# Reading an antibody interface, swap by swap

The target, a DUF5678 domain-containing protein from Cytophagales: MNTLTIDQIKAQYPDEWVLVGNPSLSGATVLGGIVIDHSKDKREIAYRQPNWRAQFQSAITVFTGDKPKNRKFWL

The starting antibody Fv: VH: QVQLVQSGAEVKKPGSSVKVSCKASGGSVSNLDIIWVRQAPGQGLEWMGRIVDSLDYYNYAQKFQGRVTITADKSTTTAYMELSSLRSEDTAVYYCARLVDYDDDTRLEDWGQGTLVTVSS VL: DIQMTQSPSTLSASVGDRVTITCRASQSISNNLAWYQQKPGKAPKLLIYKASSLQSGVPSRFSGSGSGTEFTLTISSLQPDDFATYYCQQGNWRTFTFGQGTKLEIK

In silico complex, binder last:
């Protein structure tokens, strides 16, 4: 698996939730990492990737599209 | 002032699992940025892992990767730490601590009271 | 992985003494260092954050200094309440590491 920048992730998976393993962070800002999974539906990622902890020390889930109007999309 | 209240002491057999809770209350508890630390008898402090619930971010110490799972329930403002495949060396007091600002990892201002987990035959 | 080494491991001192505890990082951590006090059976208590910032409610006799790889905690005049174990902690966006601790005992 190759490490991608956040711009590369956004280009490959536009308007999706992306589970990023061993992410590079600057404060709360994701700079990049390894794409573990991606989906239009965040809950599908959790269902498909119950054991990501076996391979990755850290992970973050990010949305690559525009900020949602309703905060519930971030839950 | 945020208060962290942990679940009570537990006695476990080797090979089992333990799940310790850490309920945050008081102040403006809108974010759960929680780390877990343990302390074996007569030993120092050892970091286990972190959750930043608002970011859906998890980070585990390499020593515990694969055995520890940290989760949070925002509706109850409670974080959980589950340690599996327990061994006698896992006998320790387990603490949760809260970061006031997730951009300042040197400010563990709020600590739970600790949970003694004893692993014995 | 960043390692934190404290010295001394144990320090004997008298009430009124000036005490200095040092913490060395295996690589530069800028000012991302905290100091904690822990008494037996109690959770750690934050004293200093960001190397030199005094936590609210902590007596002014406690001070922190340093940056990069070497840091110090100073207690200018020991009080009976100060006999405890002290830990340094580095924190960056990825990991947390504690020093092994310095036990401050009454002489």
């Amino acid at each position: 698996m190759n490490t991608l920048t956040i711009d590369q992730i956004k280009a490959q998976y536009p308007d999706e939730w992306v589970l990023v393993g061993n992410p590079s962070l600057s404060g709360a800002t994701v700079l990049g990492g390894i794409v573990i999974d991606h989906s239009k539906d965040k809950r599908e990622i959790a269902y498909r990737q119950p054991n990501w902890r076996a391979q990755f020390q850290s992970a973050i889930t990010v949305f690559t599209g525009d900020k949602p109007k309703n905060r519930k999309f971030w839950l | 002032q945020v208060q962290l209240v942990q679940s009570g002491a537990e006695v476990k057999k080797p090979g089992s699992s333990v799940k310790v809770s850490c309920k945050a209350s008081g102040g403006s508890v809108s974010n759960l940025d929680i780390i877990w630390v343990r302390q074996a008898p007569g030993q120092g402090l050892e970091w286990m892992g972190r959750i930043v619930d608002s970011l859906d971010y998890y980070n585990y110490a390499q020593k515990f990767q694969g055995r520890v799972t940290i989760t949070a329930d925002k509706s109850t403002t409670t974080a959980y730490m589950e340690l599996s495949s327990l061994r006698s060396e896992d006998t320790a007091v387990y603490y949760c601590a809260r970061l006031v600002d997730y951009d300042d990892d040197t400010r563990l201002e709020d600590w739970g009271q600790g949970t003694l987990v004893t692993v014995s035959s | 992985d960043i390692q934190m080494t404290q010295s001394p491991s144990t320090l004997s001192a008298s009430v009124g003494d000036r005490v200095t505890i040092t913490c060395r990082a295996s690589q530069s951590i800028s000012n991302n260092l905290a100091w904690y006090q822990q008494k037996p059976g109690k959770a750690p208590k934050l004293l200093i954050y960001k190397a030199s910032s005094l936590q609210s409610g902590v007596p002014s006799r406690f001070s922190g200094s340093g940056s990069g790889t070497e840091f110090t905690l100073t207690i200018s005049s020991l009080q009976p309440d100060d006999f405890a174990t002290y830990y340094c902690q580095q924190g960056n966006w990825r990991t947390f590491t504690f020093g092994q601790g310095t036990k401050l005992e009454i002489k």

The site centers on the target's strand from S58 to T61, with W52 and R53 in a nearby helix, K42 in another, and a stretch running from P23 to A28. The antibody meets it mainly through CDR-H2 and the adjoining framework.

Antibody residues carry H: for heavy or L: for light and are numbered sequentially along each chain. Residues without a prefix belong to the target. Every structure and every effect on binding here is computed, not measured.

## H:Y58R and H:D103E

Problem: H:Y58 rests against W52 and shares a backbone hydrogen bond with A59, while H:D103 only grazes G27. What happens with Y to R at position H:58 and D to E at H:103?

Solution: Predicted binding is much weaker than for the starting design, and no reliable pose emerges. Arginine may be a poor substitute for a ring against tryptophan, especially near the positive R53, but either swap could be responsible.

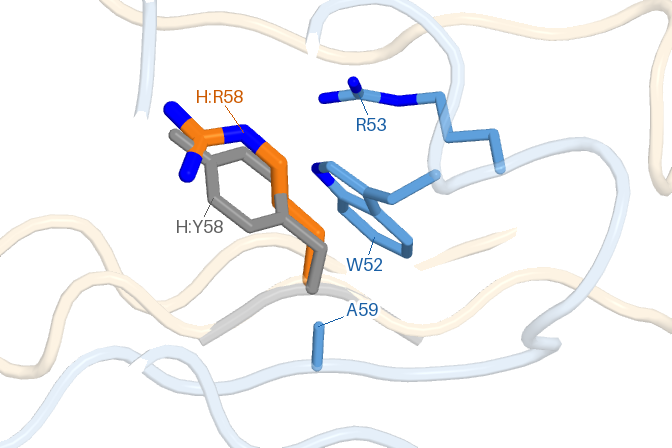
H:Y58R laid onto the earlier pose near W52, R53 and A59, with the old side chain gray, the new one orange and target residues blue. These views use one predicted model apiece and draw its polar contacts as dashes; the description keeps to bonds found in a majority of the models.

## H:D56G and H:D103N

Problem: H:D56 forms a salt bridge with K42 and hydrogen-bonds to T61. How does the starting design take D to G at position H:56, plus D to N at H:103, beside G27?

Solution: The calculation disfavors the pair and leaves the pose uncertain. Glycine has no side chain to offer K42, a plausible cost, though both swaps remove a negative charge.

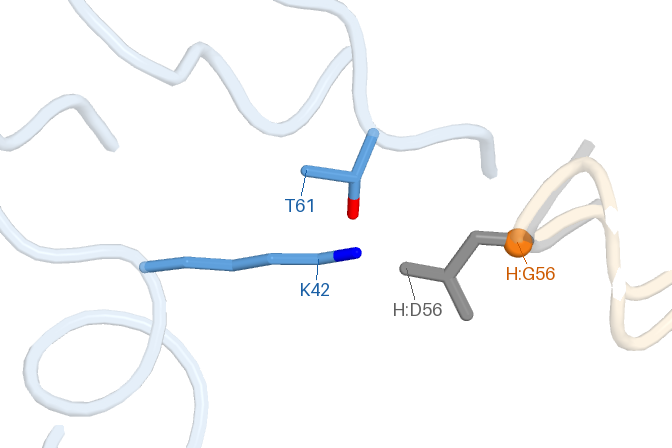
H:D56G with K42 and T61.

## H:Y102K

Problem: H:Y102, in CDR-H3, has no steady contact with the target. Does Y to K at position H:102 matter?

Solution: Predicted binding is stronger, and this becomes the best design so far. The lysine finds no lasting partner either, so its contacts do not explain the gain.

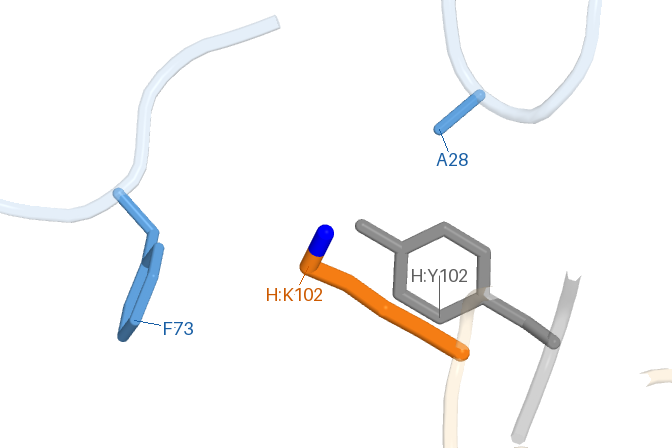
H:Y102K with A28 and F73.

## H:L55Y, L:W93A and L:R94V

Problem: In the best design so far, H:L55 brushes I60 and T61, L:W93 lies against G27 and A28, and L:R94 makes no steady contact. What follows from L to Y at position H:55, W to A at L:93 and R to V at L:94?

Solution: Predicted binding falls sharply, with no dependable pose. Tyrosine might crowd the strand and alanine gives up packing surface, but the effects cannot be separated.

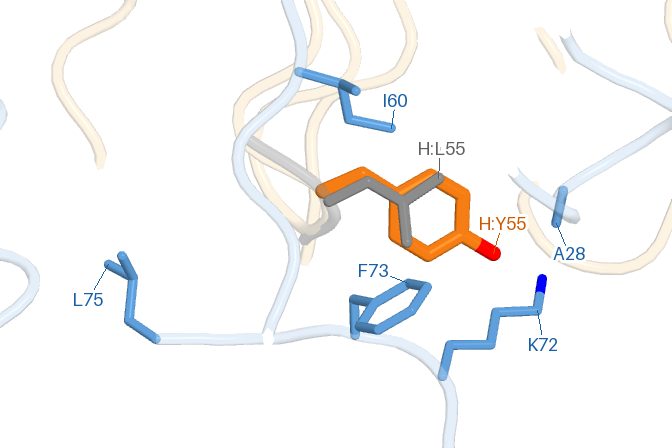
H:L55Y with A28, I60, K72, F73 and L75.

## L:N92D

Problem: L:N92, in CDR-L3, does not consistently touch the target. What does N to D at position L:92 do?

Solution: Predicted binding is essentially unchanged, and the swap is not kept. Aspartate also stays clear of the target, so its charge probably has little to act on.

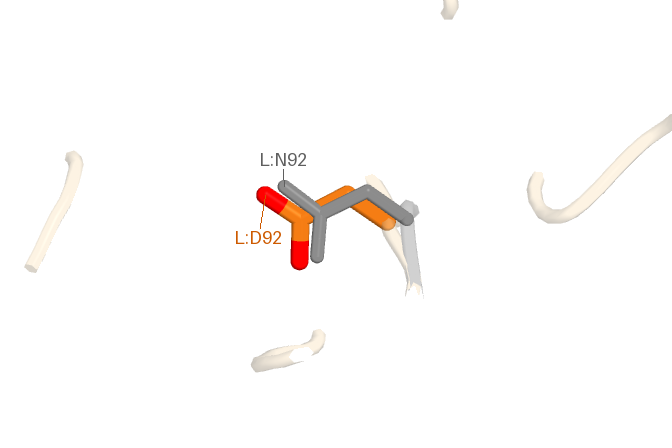
L:N92D, with no target residue close enough to draw.

## H:D56Q, H:Y58M and L:W93L

Problem: H:D56 now hydrogen-bonds to T61, H:Y58 meets W52 and A59, and L:W93 covers G27 and A28. How do D to Q at position H:56, Y to M at H:58 and W to L at L:93 fare?

Solution: The calculation strongly disfavors them and cannot place the antibody with confidence. A charge and two aromatic side chains leave the interface together, and any of those losses could contribute.

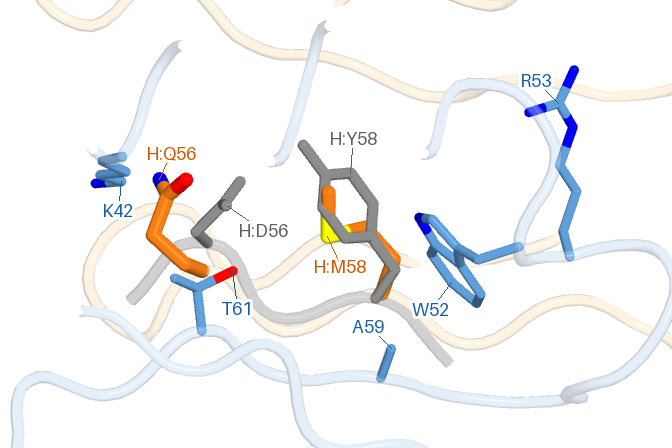
H:D56Q and H:Y58M with K42, W52, R53, A59 and T61.

## L:S30G and L:W93N

Problem: L:S30, in CDR-L1, has no steady partner, while L:W93 sits on G27 and A28. What about S to G at position L:30 with W to N at L:93?

Solution: Predicted binding stays about level, and the design is set aside. L:G30 makes no steady contact, but L:N93 leans on L25 and hydrogen-bonds to its backbone. H:Y57 picks up S58 and A59, while H:D56 loses a hydrogen bond to T61. A polar contact may be compensating for the missing ring, so tryptophan does not look essential.

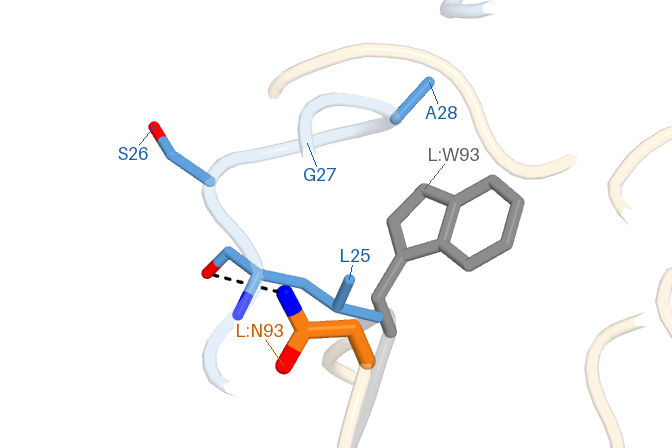
L:W93N with L25, S26, G27 and A28.

## H:K102A, H:D105N and L:S30G

Problem: None of H:K102, H:D105 and L:S30 stays in touch with the target. What comes of K to A at position H:102, D to N at H:105 and S to G at L:30?

Solution: Predicted binding is improved, so all three carry into the best design so far. The new residues make no steady contacts, but elsewhere H:Y57 reaches S58, and H:N59 and L:R94 gain hydrogen bonds with Q57. The effect may be indirect, and no single swap can take credit. A positive charge at H:102 appears unnecessary.

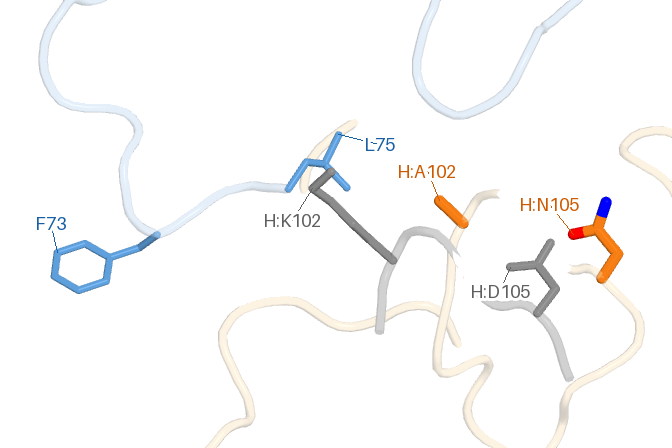
H:K102A and H:D105N with F73 and L75.

## L:R94K and L:F96V

Problem: L:R94 now has a backbone hydrogen bond with Q57, and L:F96 has no steady contact. How does the calculation treat R to K at position L:94 and F to V at L:96?

Solution: It favors the pair, which joins the best design so far. Neither new residue holds a target contact, and the Q57 hydrogen bonds from L:94 and H:N59 disappear. The contacts leave this gain unexplained.

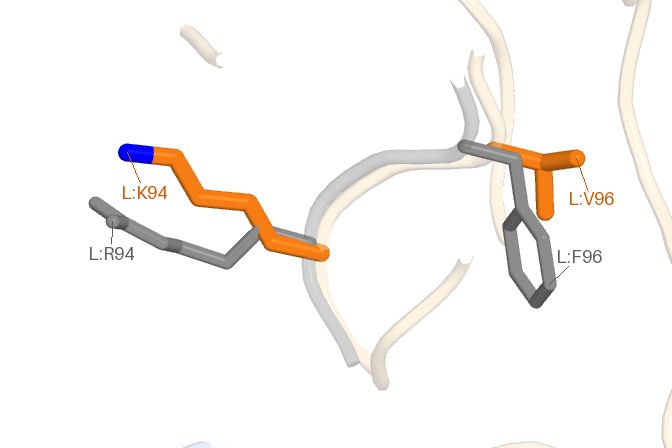
L:R94K and L:F96V, with no target residue near enough to show.

## H:N59Y and L:W93F

Problem: H:N59 rests on S58, and L:W93 now lies against L25 and G27, hydrogen-bonding to the G27 backbone. What is the effect of N to Y at position H:59 and W to F at L:93?

Solution: Predicted binding is greatly reduced, and the pose is unresolved. Tyrosine may be too large beside S58, and phenylalanine lacks the side-chain hydrogen-bond donor that tryptophan and asparagine share. Both explanations are tentative.

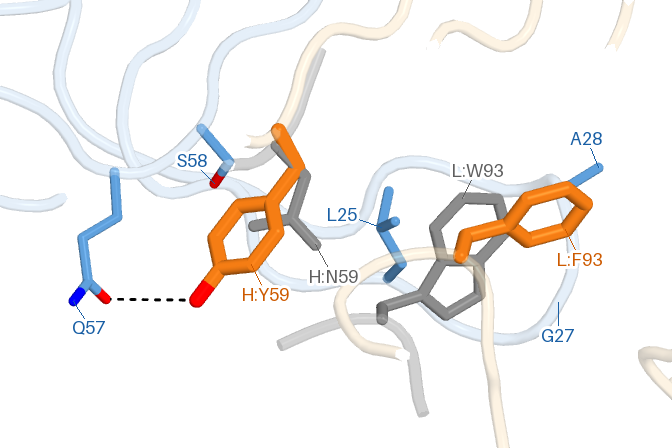
L:W93F and H:N59Y with L25, G27, A28, Q57 and S58.

## H:S28R, H:Y57D and H:D103S

Problem: H:S28 has no steady contact, H:Y57 nestles among P23, L25, S58 and I60, and H:D103 now hydrogen-bonds to the G27 backbone. Where do S to R at position H:28, Y to D at H:57 and D to S at H:103 lead?

Solution: They lead to far weaker predicted binding and no trustworthy pose. A short, charged aspartate on a mostly hydrophobic patch is a likely cause, although it is not tested alone.

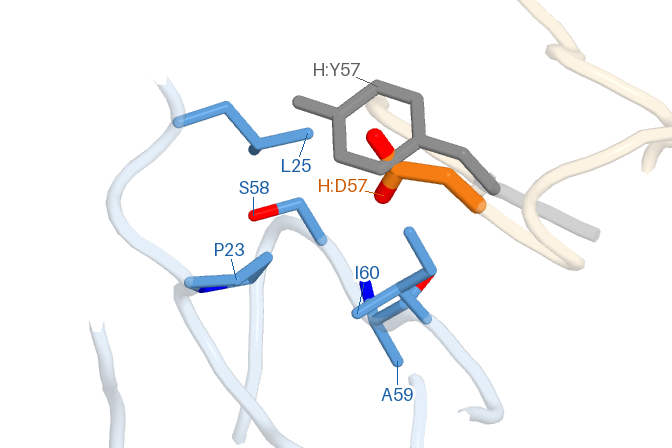
H:Y57D laid onto the earlier pose, with P23, L25, S58, A59 and I60.

## H:L55F and H:Y57M

Problem: H:L55 now touches A28, and H:Y57 covers the patch around L25 and I60. What happens with L to F at position H:55 and Y to M at H:57?

Solution: This design is heavily disfavored by the calculation, without a settled pose. Both new side chains are hydrophobic, which suggests that shape matters too. Phenylalanine may not fit, or methionine may not replace a flat ring.

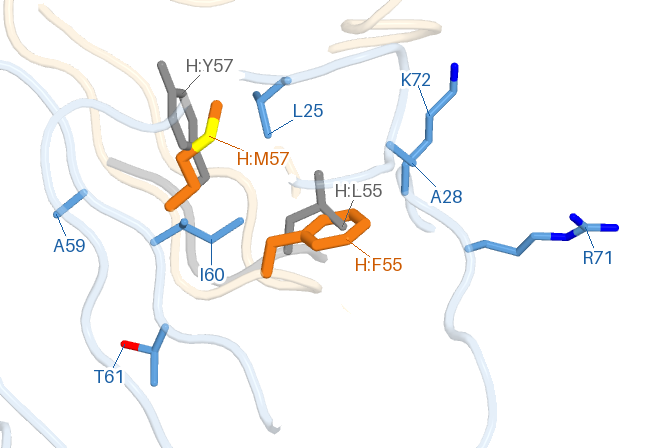
H:L55F and H:Y57M with L25, A28, A59, I60, T61, R71 and K72.

## H:D33N and H:N59M

Problem: H:D33, in CDR-H1, just reaches F73, and H:N59 sits against S58. How do D to N at position H:33 and N to M at H:59 change things?

Solution: Predicted binding is much reduced. H:N33 has no steady contact, while H:M59 touches Q57 and S58, and H:I70 gains a backbone hydrogen bond with R53. However, H:Q65 and H:D103 lose their hydrogen bonds to the backbones of R53 and G27. The antibody may have shifted into a poorer fit, through either swap or both.

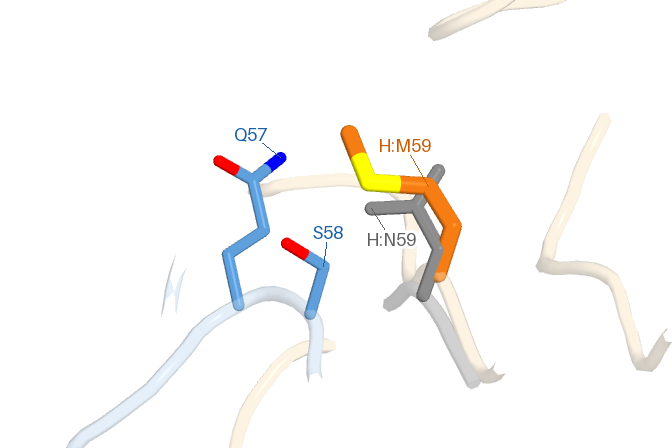
H:N59M with Q57 and S58.

## H:L55V

Problem: H:L55 packs against A28. What does L to V at position H:55 do on its own?

Solution: Predicted binding is weaker, and leucine stays. Valine touches I60 instead of A28, and H:Q62 comes up against Q57. The shorter side chain probably cannot reach as far. Since the designs with tyrosine or phenylalanine here also lose ground, albeit alongside other swaps, leucine's size may suit the space.

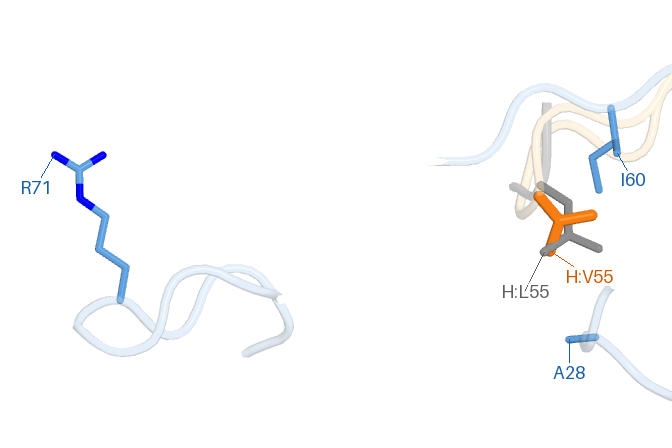
H:L55V with A28, I60 and R71.

## H:Y58L, H:N59S and H:D103T

Problem: H:Y58 contacts W52 and A59, H:N59 meets S58, and H:D103 bonds to the G27 backbone. What results from Y to L at position H:58, N to S at H:59 and D to T at H:103?

Solution: Predicted binding drops steeply, and no convincing pose is found. Losing the ring against W52 would fit the earlier arginine and methionine designs, but the other two swaps also alter contact residues.

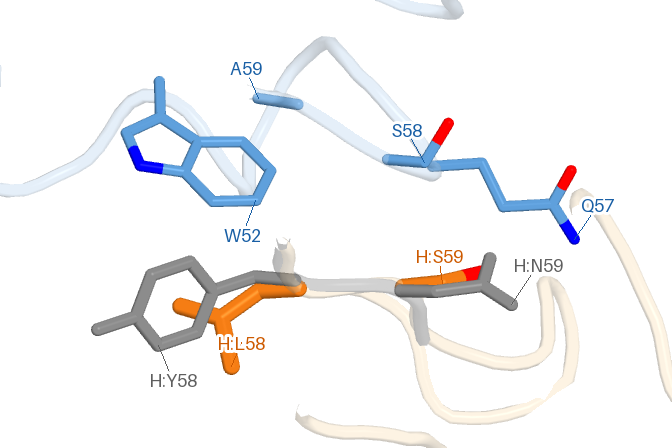
H:Y58L and H:N59S with W52, Q57, S58 and A59.

## The best design overall

The design that adds L:R94K and L:F96V finishes on top: VH: QVQLVQSGAEVKKPGSSVKVSCKASGGSVSNLDIIWVRQAPGQGLEWMGRIVDSLDYYNYAQKFQGRVTITADKSTTTAYMELSSLRSEDTAVYYCARLVDADDNTRLEDWGQGTLVTVSS VL: DIQMTQSPSTLSASVGDRVTITCRASQSIGNNLAWYQQKPGKAPKLLIYKASSLQSGVPSRFSGSGSGTEFTLTISSLQPDDFATYYCQQGNWKTVTFGQGTKLEIK

Relative to the start, it carries H:Y102A, H:D105N, L:S30G, L:R94K and L:F96V. Its predicted binding is much stronger and its modelled interface is confident, yet none of these new residues steadily touches the target.

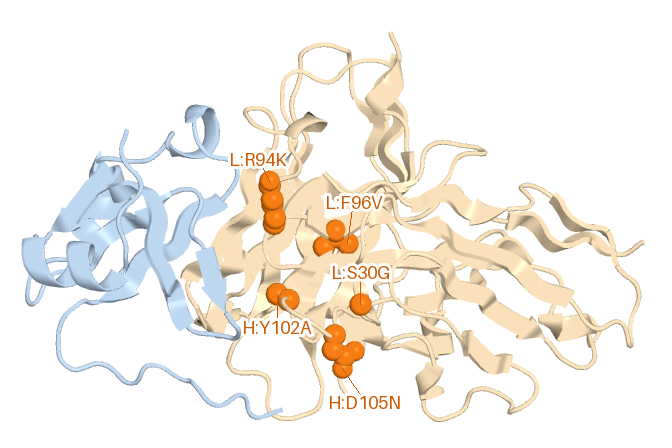
The final complex, with the target pale blue, the antibody pale orange and side chains that differ from the start as orange spheres.

## What this target wants

The predictions favor keeping CDR-H2 intact, with its backbone paired to the target at A59 and T61. They favor leucine at H:55 against A28, aspartate at H:56 for K42, tyrosine at H:57 on the P23, L25 and I60 patch, tyrosine at H:58 against W52, and a compact asparagine at H:59 beside S58. Framework residues H:Y60 and H:Q65, never varied, add packing and hydrogen bonds around R53 and Q57.

Near L25 and G27, the models favor side chains that hydrogen-bond to the target's backbone: aspartate at H:103, and tryptophan or possibly asparagine at L:93.

Every design that alters H:55 through H:59 is disfavored, so the predictions argue against shortening H:L55, removing the H:D56 charge or replacing either tyrosine ring. Only the H:55 result rests on an isolated swap. The computed gains come instead from the periphery, in designs that change CDR-H3 and the light-chain loops while leaving the central residues in place.